# Fitting a minibinder to a methyltransferase

A tryptophan, with its broad, flat ring, stands out on one strand of the binding site studied here. It belongs to a class I SAM-dependent methyltransferase from Microcoleaceae, possibly a single domain of the full protein. Every structure and outcome below is a computer prediction, untested by experiment.

Target sequence: MSDRIRARNRINIRCGNRDSPNPILIAQRRSQWQITGIDLSANMLFIGNQNVEQAGLEQQIKLEQIDSKQLPYPDATFDMVISNSIVHHLTNPLLFFQEIQRLLKPQGGIFLRDLTRPSSETELNSLVEQYARDCNEHQKKLFRDSLNAAYTLDEIINFIESVGLENMRIYQSSDRHWTAERSYRPPK

Starting binder, 65 residues: MTEEEERELLRNIEGDPEETKRMAREFLLKNGVDESQVKAIIPHVFVYVGPSFKIIILIREKPPN

Folding the sequences together gives this model.
């Protein structure tokens, strides 16, 4: 324990700008990153691309309206993926996880977050009471339907394992959401 | 359903946009994207998603040239 602490401290100090044959695993890279955001409405896409251009970021940020189940990019194009609230809209989420595996480099980083289907009607009703208490019946139905369309944590684990995504941490991250993540390991 | 009521309901389903931006920022920083680039990128990507926070973000390192 003490040896590890001393070694890390000395390495960190000595890894300043002058003397190490530097660690391949530098925590921050100075590379320029390109971002593609997808699944936007046509109106938001138009407004968003104008704002990106006005900010001078069009070489870094591209906003597109593309089907999330079949993306027009070559295998192993991307280093990282972040997704929020896509999976509970999918009737066959296996295709989505397959596309993530196809598009990512082997050491690619992953951060996915989505609704978890409650394990019982009691839990479902408790969530509706907590988060949709003052909603009208249409709103309550929307909330219930979203939760019922979602997948359980075990189903998500099974999908991720079946497509061969390795080294994933998969856990319940709120009372109604799961998270699946994997750290990025940059290539040399 | 009013736009405000729809936004609050979607926030409860999809997550708070500010929390989602914070989580994305933390993920990028943890994984080696430097702070100046994160500050330039995250506000523009997540602002343009609108009231619904369904999004996929694909990230690649730009080649040296």

The binder has three helices and a strand. In the starting model, that strand pairs with two target segments, Q34 to I38 and D79 to N84, while the binder's V33, Q37, I59 and E61 surround the target's tryptophan, W33. Each round mutates the current lead, the best design so far, and is judged against it. Mutations always refer to the binder.

## Round 1: N12W+N31W+I59F

What happens when N12W+N31W+I59F puts aromatic rings into the first helix, second helix and strand? The result is a far poorer predicted binder, with no reliable pose. Binder N12 and N31 had hydrogen-bonded to the target backbone at Y131 and Y184, while binder I59 nestled among target W33, I35, M80 and I82. The rings may be too bulky, but none can be singled out.

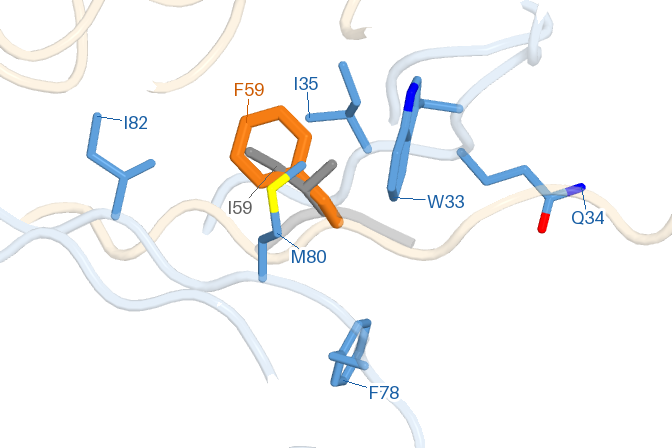
I59F near target W33, I35, M80 and I82, with the old side chain gray, the new one orange and target residues blue. The close-ups each come from a single predicted structure, whose polar contacts are dashed; the discussion ignores those that don't recur across predictions.

## Round 2: R11Q+K54Q

How does the design respond when R11Q+K54Q removes two positive charges? The pair is predicted to be advantageous, and becomes the current lead. Binder position 11, in the first helix, makes no lasting contact either way. Position 54, just before the strand, trades target S85 and H89 for I86, perhaps because neutral glutamine settles more easily beside a hydrophobic residue.

The first helix also rearranges its contacts: binder E6 now hydrogen-bonds to target Q139, and binder L10 reaches target L142.

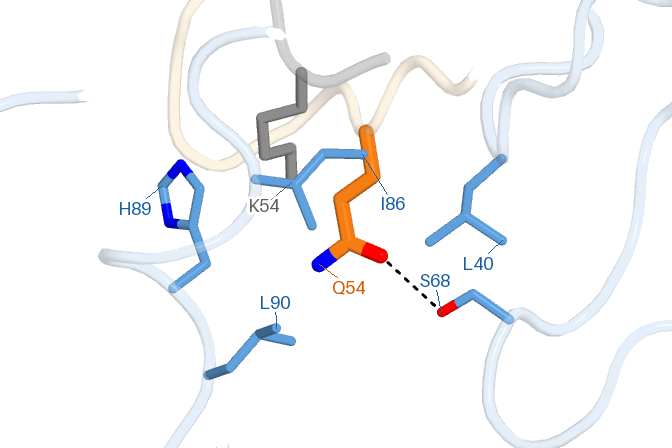
K54Q near target I86 and H89, with the old binder overlaid on the new pose.

## Round 3: L10M+E14Q+P64I

Does L10M+E14Q+P64I, altering the first helix and the tail, make a difference? It is predicted to be tolerated, with no clear gain, so the lead stays. Flexible M10 extends the binder's reach from target L142 to Q139 and F143. Binder Q14 keeps glutamate's hydrogen bond to target S146, and I64 only grazes target R30. More contact need not mean a better prediction.

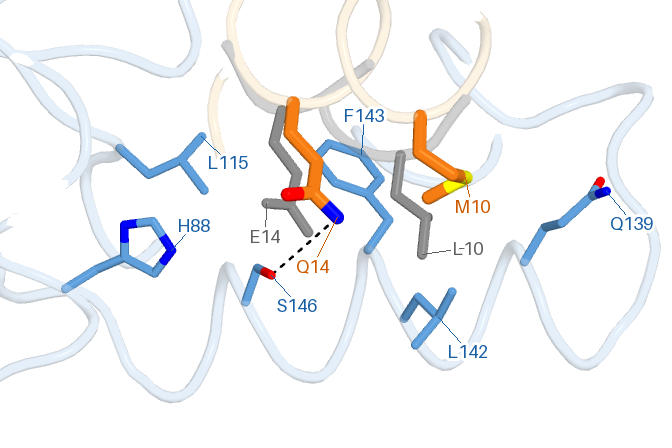
E14Q and L10M beside target Q139, L142, F143 and S146.

## Round 4: N12M+E14A+Q54D

What about N12M+E14A+Q54D, in the first helix and the loop before the strand? This is a poorer predicted binder. Binder M12 gains packing against target Y131, A132, C135 and F143, but A14 gives up target L115, F143 and S146, and D54 merely brushes target I86. The shorter side chains may cost more than methionine adds.

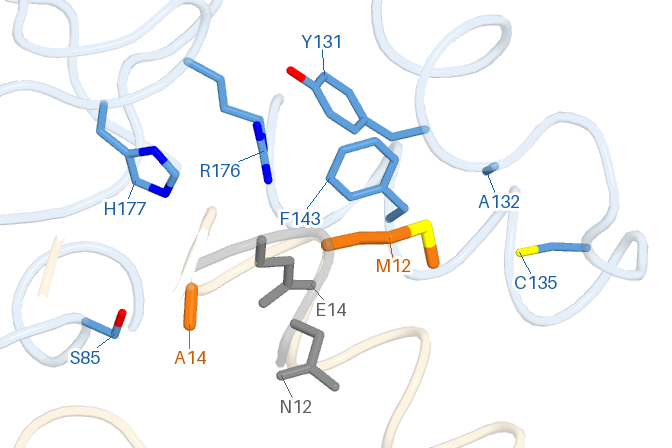
E14A and N12M with target S85, Y131, F143 and H177.

## Round 5: E14Q+I55P

Can the first helix and the start of the strand accept E14Q+I55P? Both together are predicted to be tolerated, leaving the lead unchanged. Binder Q14 again bonds to target S146, and P55 retains the backbone hydrogen bond to target S83. Proline has no backbone NH but still has a carbonyl, which could explain this.

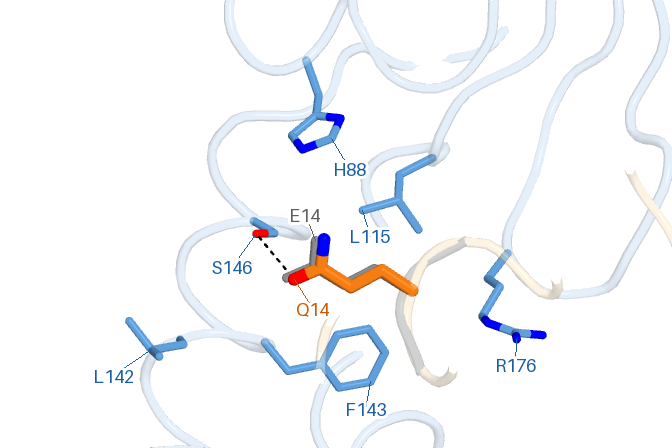
E14Q near target L115, F143 and S146.

## Round 6: I13L+N31P+L58V

How does I13L+N31P+L58V fare, spread over two helices and the strand? It is predicted to be severely damaging, and no dependable pose emerges. Binder I13 had rested on target Y131, A132 and F143, and binder L58 on target Y73, F78 and V81. Proline at 31 removes the amide that bonded to target Y184 and may distort the helix, though any of the mutations could be responsible.

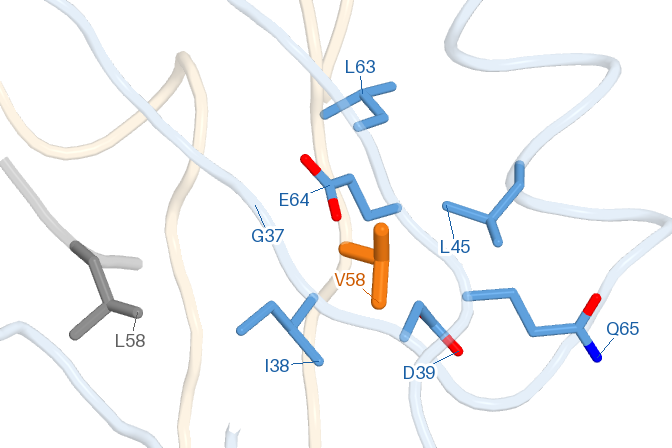
L58V near target G37, I38 and L63, with the variant overlaid on the earlier design's pose.

## Round 7: V45A+V49L+I56F

What follows when V45A+V49L+I56F resizes hydrophobic residues in the third helix, the next loop and the strand? A better predicted binder results, and takes over as the current lead. Binder A45 and L49 give up packing on target L63 and S85 and touch the target only lightly. Binder F56 keeps its backbone pairing with target I38 and its contacts with I86 and F96, while adding packing on I38, L71 and V81. Fuller occupation of this hydrophobic pocket is a plausible cause, although I56F is not tested alone.

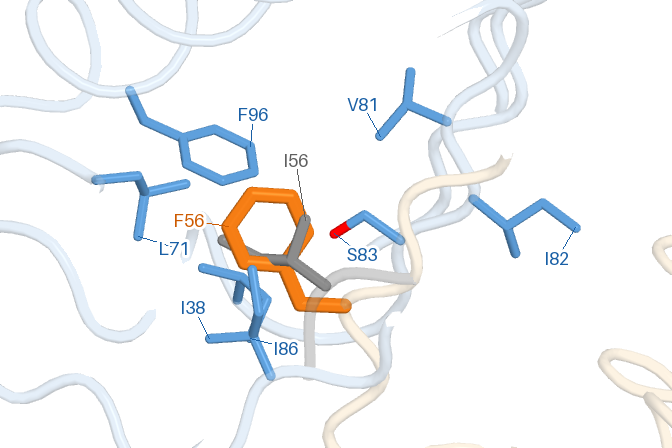
I56F among target I38, L71, V81, I86 and F96.

## Round 8: I13Q+E14N+I57N

Do the amides of I13Q+E14N+I57N suit the first helix and strand? The prediction is a much poorer binder. Binder Q13 loses target Y131 and A132, keeping only F143. Binder N14 preserves the bond to target S146, and N57 stays paired with target I82 but now lies against I35 and I82. Placing polar groups on such greasy surfaces probably carries a cost.

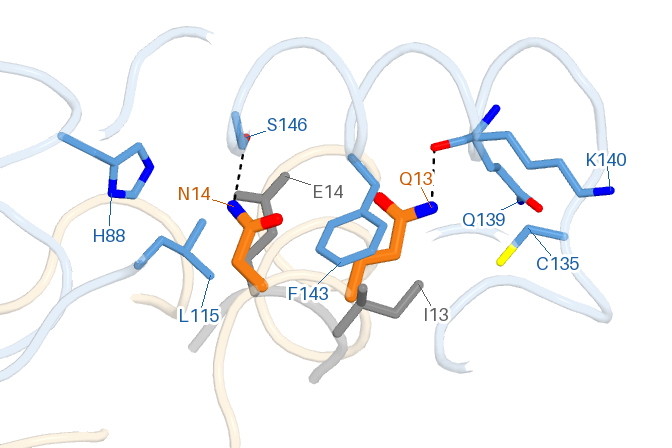
E14N and I13Q near target L115, F143 and S146.

## Round 9: N31F+L49Y+R60E

What does N31F+L49Y+R60E do, adding rings to the second helix and a loop and reversing a charge on the strand? It is predicted to be highly damaging, leaving the pose uncertain. Phenylalanine cannot replace the side-chain hydrogen bond from binder N31 to target Y184. Binder R60 had bonded to target Q34 and lain across T77 and F78, whereas binder L49 had little contact to lose. Their effects cannot be separated.

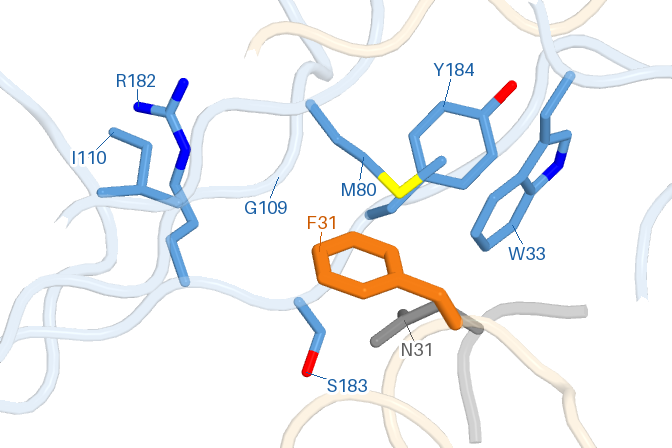
N31F near target M80, S183 and Y184.

## Round 10: I13V+G15A+A24G

Do the single-carbon changes of I13V+G15A+A24G matter in the first two helices? They give a poorer predicted binder. Binder V13 keeps isoleucine's partners, and A15, like glycine, only skims the target. Binder G24 loses packing on target I82, and a salt bridge from binder D16 to target R113 disappears. Looser packing, or a helix made less stable by G24, might account for the decline.

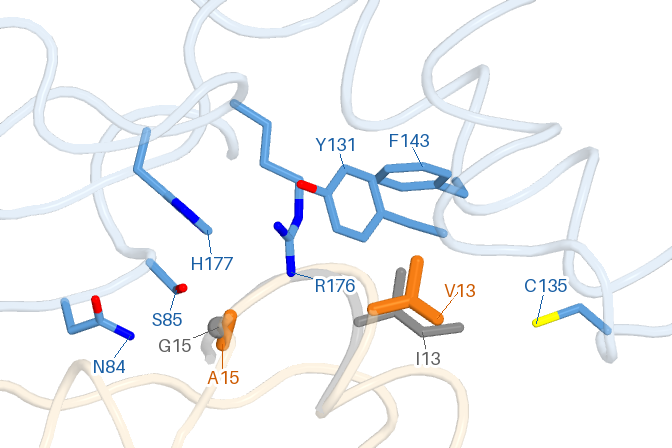
I13V and G15A near target N84, Y131, F143 and H177.

## Round 11: L28A+N31S+K62Q

How does L28A+N31S+K62Q play out in the second helix and tail? The modelled damage is large, and no trustworthy pose remains. Binder L28 had covered target I82, N31 had reached target S183 and Y184, and K62 had lain along target Q32 and Q34. Alanine and serine may be too short to stand in for the helix residues.

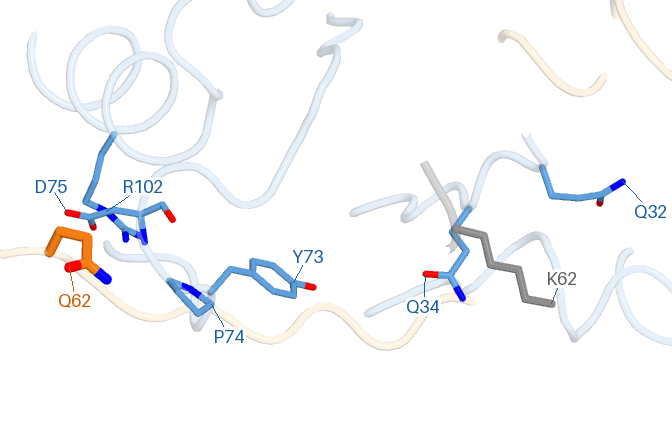
K62Q near target Q32 and Q34, with the variant overlaid on the earlier design's pose.

## Round 12: L10E+N31D

Is there a place for the acids of L10E+N31D in the first two helices? This variant is a far poorer predicted binder, and its pose shifts. Binder E10 leaves target L142, a hydrophobic neighbor ill suited to a charge. Binder D31 keeps its contacts with target S183 and Y184, so lost contact at 31 does not explain this result.

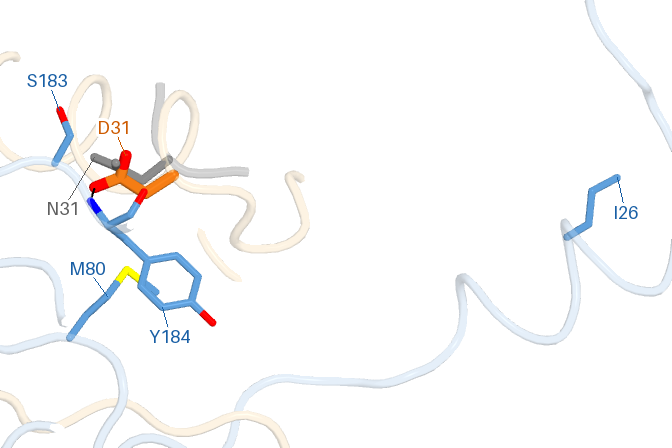
N31D beside target M80, S183 and Y184.

## Round 13: S52G+I59R

What comes of S52G+I59R, in a loop and the strand? The combination is predicted to be damaging, and the binder moves. Binder G52 loses hydrogen bonds to target S85 and H89. Binder R59 abandons target W33 and M80, pairing with Q34 and packing on F78 instead. The strand appears to slip, perhaps to keep arginine's charge out of a hydrophobic site.

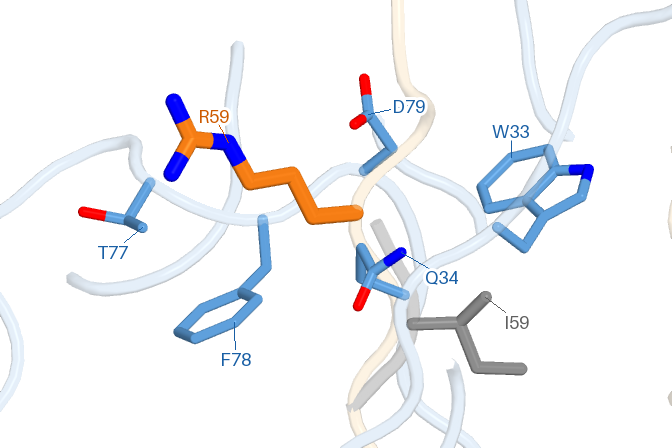
I59R near target W33, Q34 and F78, with the old binder overlaid on the new pose.

## Round 14: E19Y+K30D+I41V

How do the second and third helices take E19Y+K30D+I41V? Predicted binding is much poorer. Binder Y19 packs on target R113, and V41 keeps target I35 while adding I61. However, binder M23 loses target R113 and T179, and binder N31 loses target S183. K30D replaces a positive charge near target E181 with a negative one, so repulsion may help unsettle the second helix.

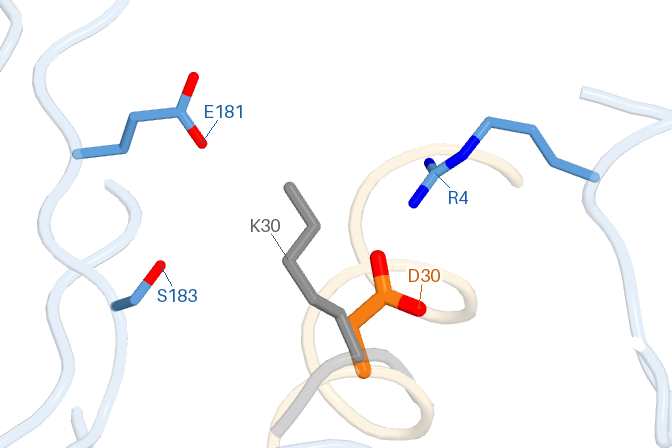
K30D with target E181 and S183.

## Round 15: L10M+E14Q+P43E

What is the effect of L10M+E14Q+P43E in the first and third helices? It is predicted to be advantageous, and is carried forward as the current lead. Binder M10 spans target Q139, L142 and F143, and Q14 holds its bond to target S146. Those mutations brought no gain in round 3, which points toward P43E, although the lead and accompanying mutation differed then. Position 43 has no steady target contact before or after, so any benefit may come from removing a proline from the helix.

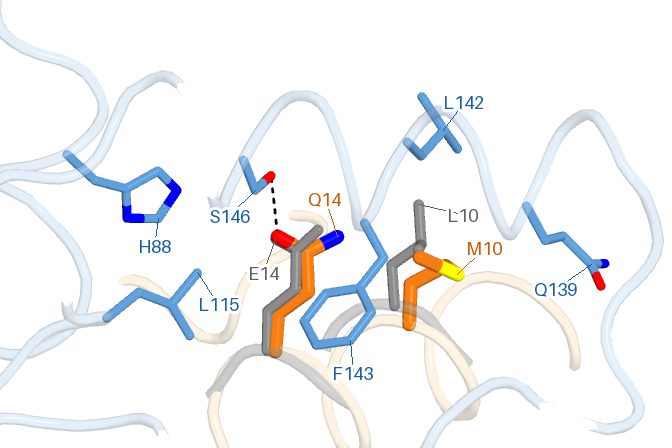
E14Q and L10M near target Q139, L142, F143 and S146.

## Round 16: Q14M+L28V+F53Q

Where does Q14M+L28V+F53Q, touching two helices and a loop, leave the design? It yields a poorer predicted binder. Binder M14 turns toward target S85, H88 and L115, losing F143 and the bond to S146. Shorter V28 scarcely reaches target I82, while Q53 keeps the backbone bond to target N84. The losses at 14 and 28 are both plausible causes.

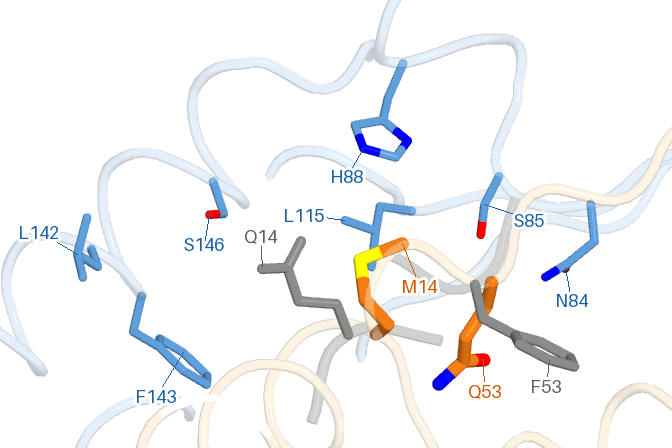
Q14M and F53Q near target N84, S85, H88 and S146.

## Round 17: A24V+F46M+P64I

Does A24V+F46M+P64I, in the second helix, a loop and the tail, shift the balance? It is predicted to be tolerated, and the lead stands. Binder V24 packs on target I82 and F111, where alanine only brushed F111. Binder M46 loses a faint contact with target I82, and position 64 stays clear of the target.

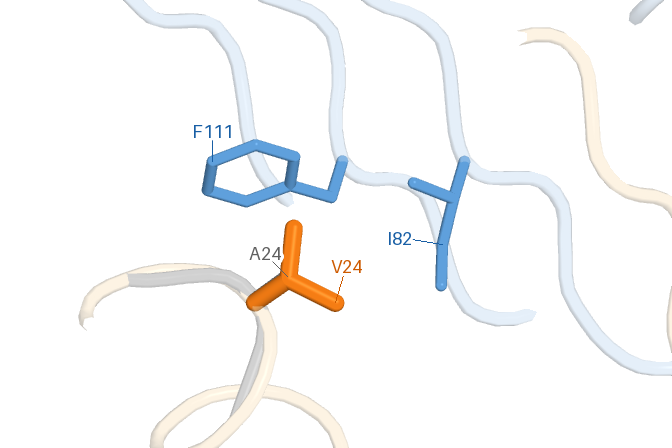
A24V beside target I82 and F111.

## What this target wants

The best design comes from round 15 and carries L10M+R11Q+E14Q+P43E+V45A+V49L+K54Q+I56F. It is a far better predicted binder than the start, with a confidently modelled interface.

Final binder: MTEEEERELMQNIQGDPEETKRMAREFLLKNGVDESQVKAIIEHAFVYLGPSFQIFILIREKPPN

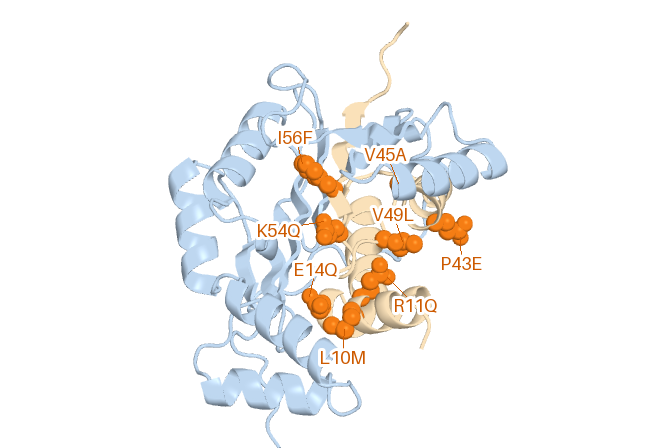
The final complex, with the target pale blue, the binder pale orange and side chains that differ from the start as orange spheres.

Because mutations always come in groups, preferences at single positions are inferences. The predictions favor a binder strand that pairs with both target segments and is hydrophobic from 56 to 59: phenylalanine at 56 for the pocket around target V81 and F96, isoleucine at 57, leucine at 58 against target Y73 and F78, and isoleucine at 59 against target W33 and M80. Just before the strand, they favor S52 and Q54, which hydrogen-bond to target H89.

In the binder's first helix, they favor methionine or leucine at 10 and isoleucine at 13 on the target surface around L142 and F143, with glutamine or glutamate at 14 for target S146. In the second, binder M23, F27 and L28 cover the patch around target I82 and F111, K30 offers a positive charge to target E181, and N31 bonds to target Y184. Every variant replacing N31 fares far worse, making asparagine the prudent choice.

The predictions discourage polar or charged side chains at binder positions 10, 13, 57 and 59, an acid at 30, and trimming the side chains at 24 and 28 that face target I82.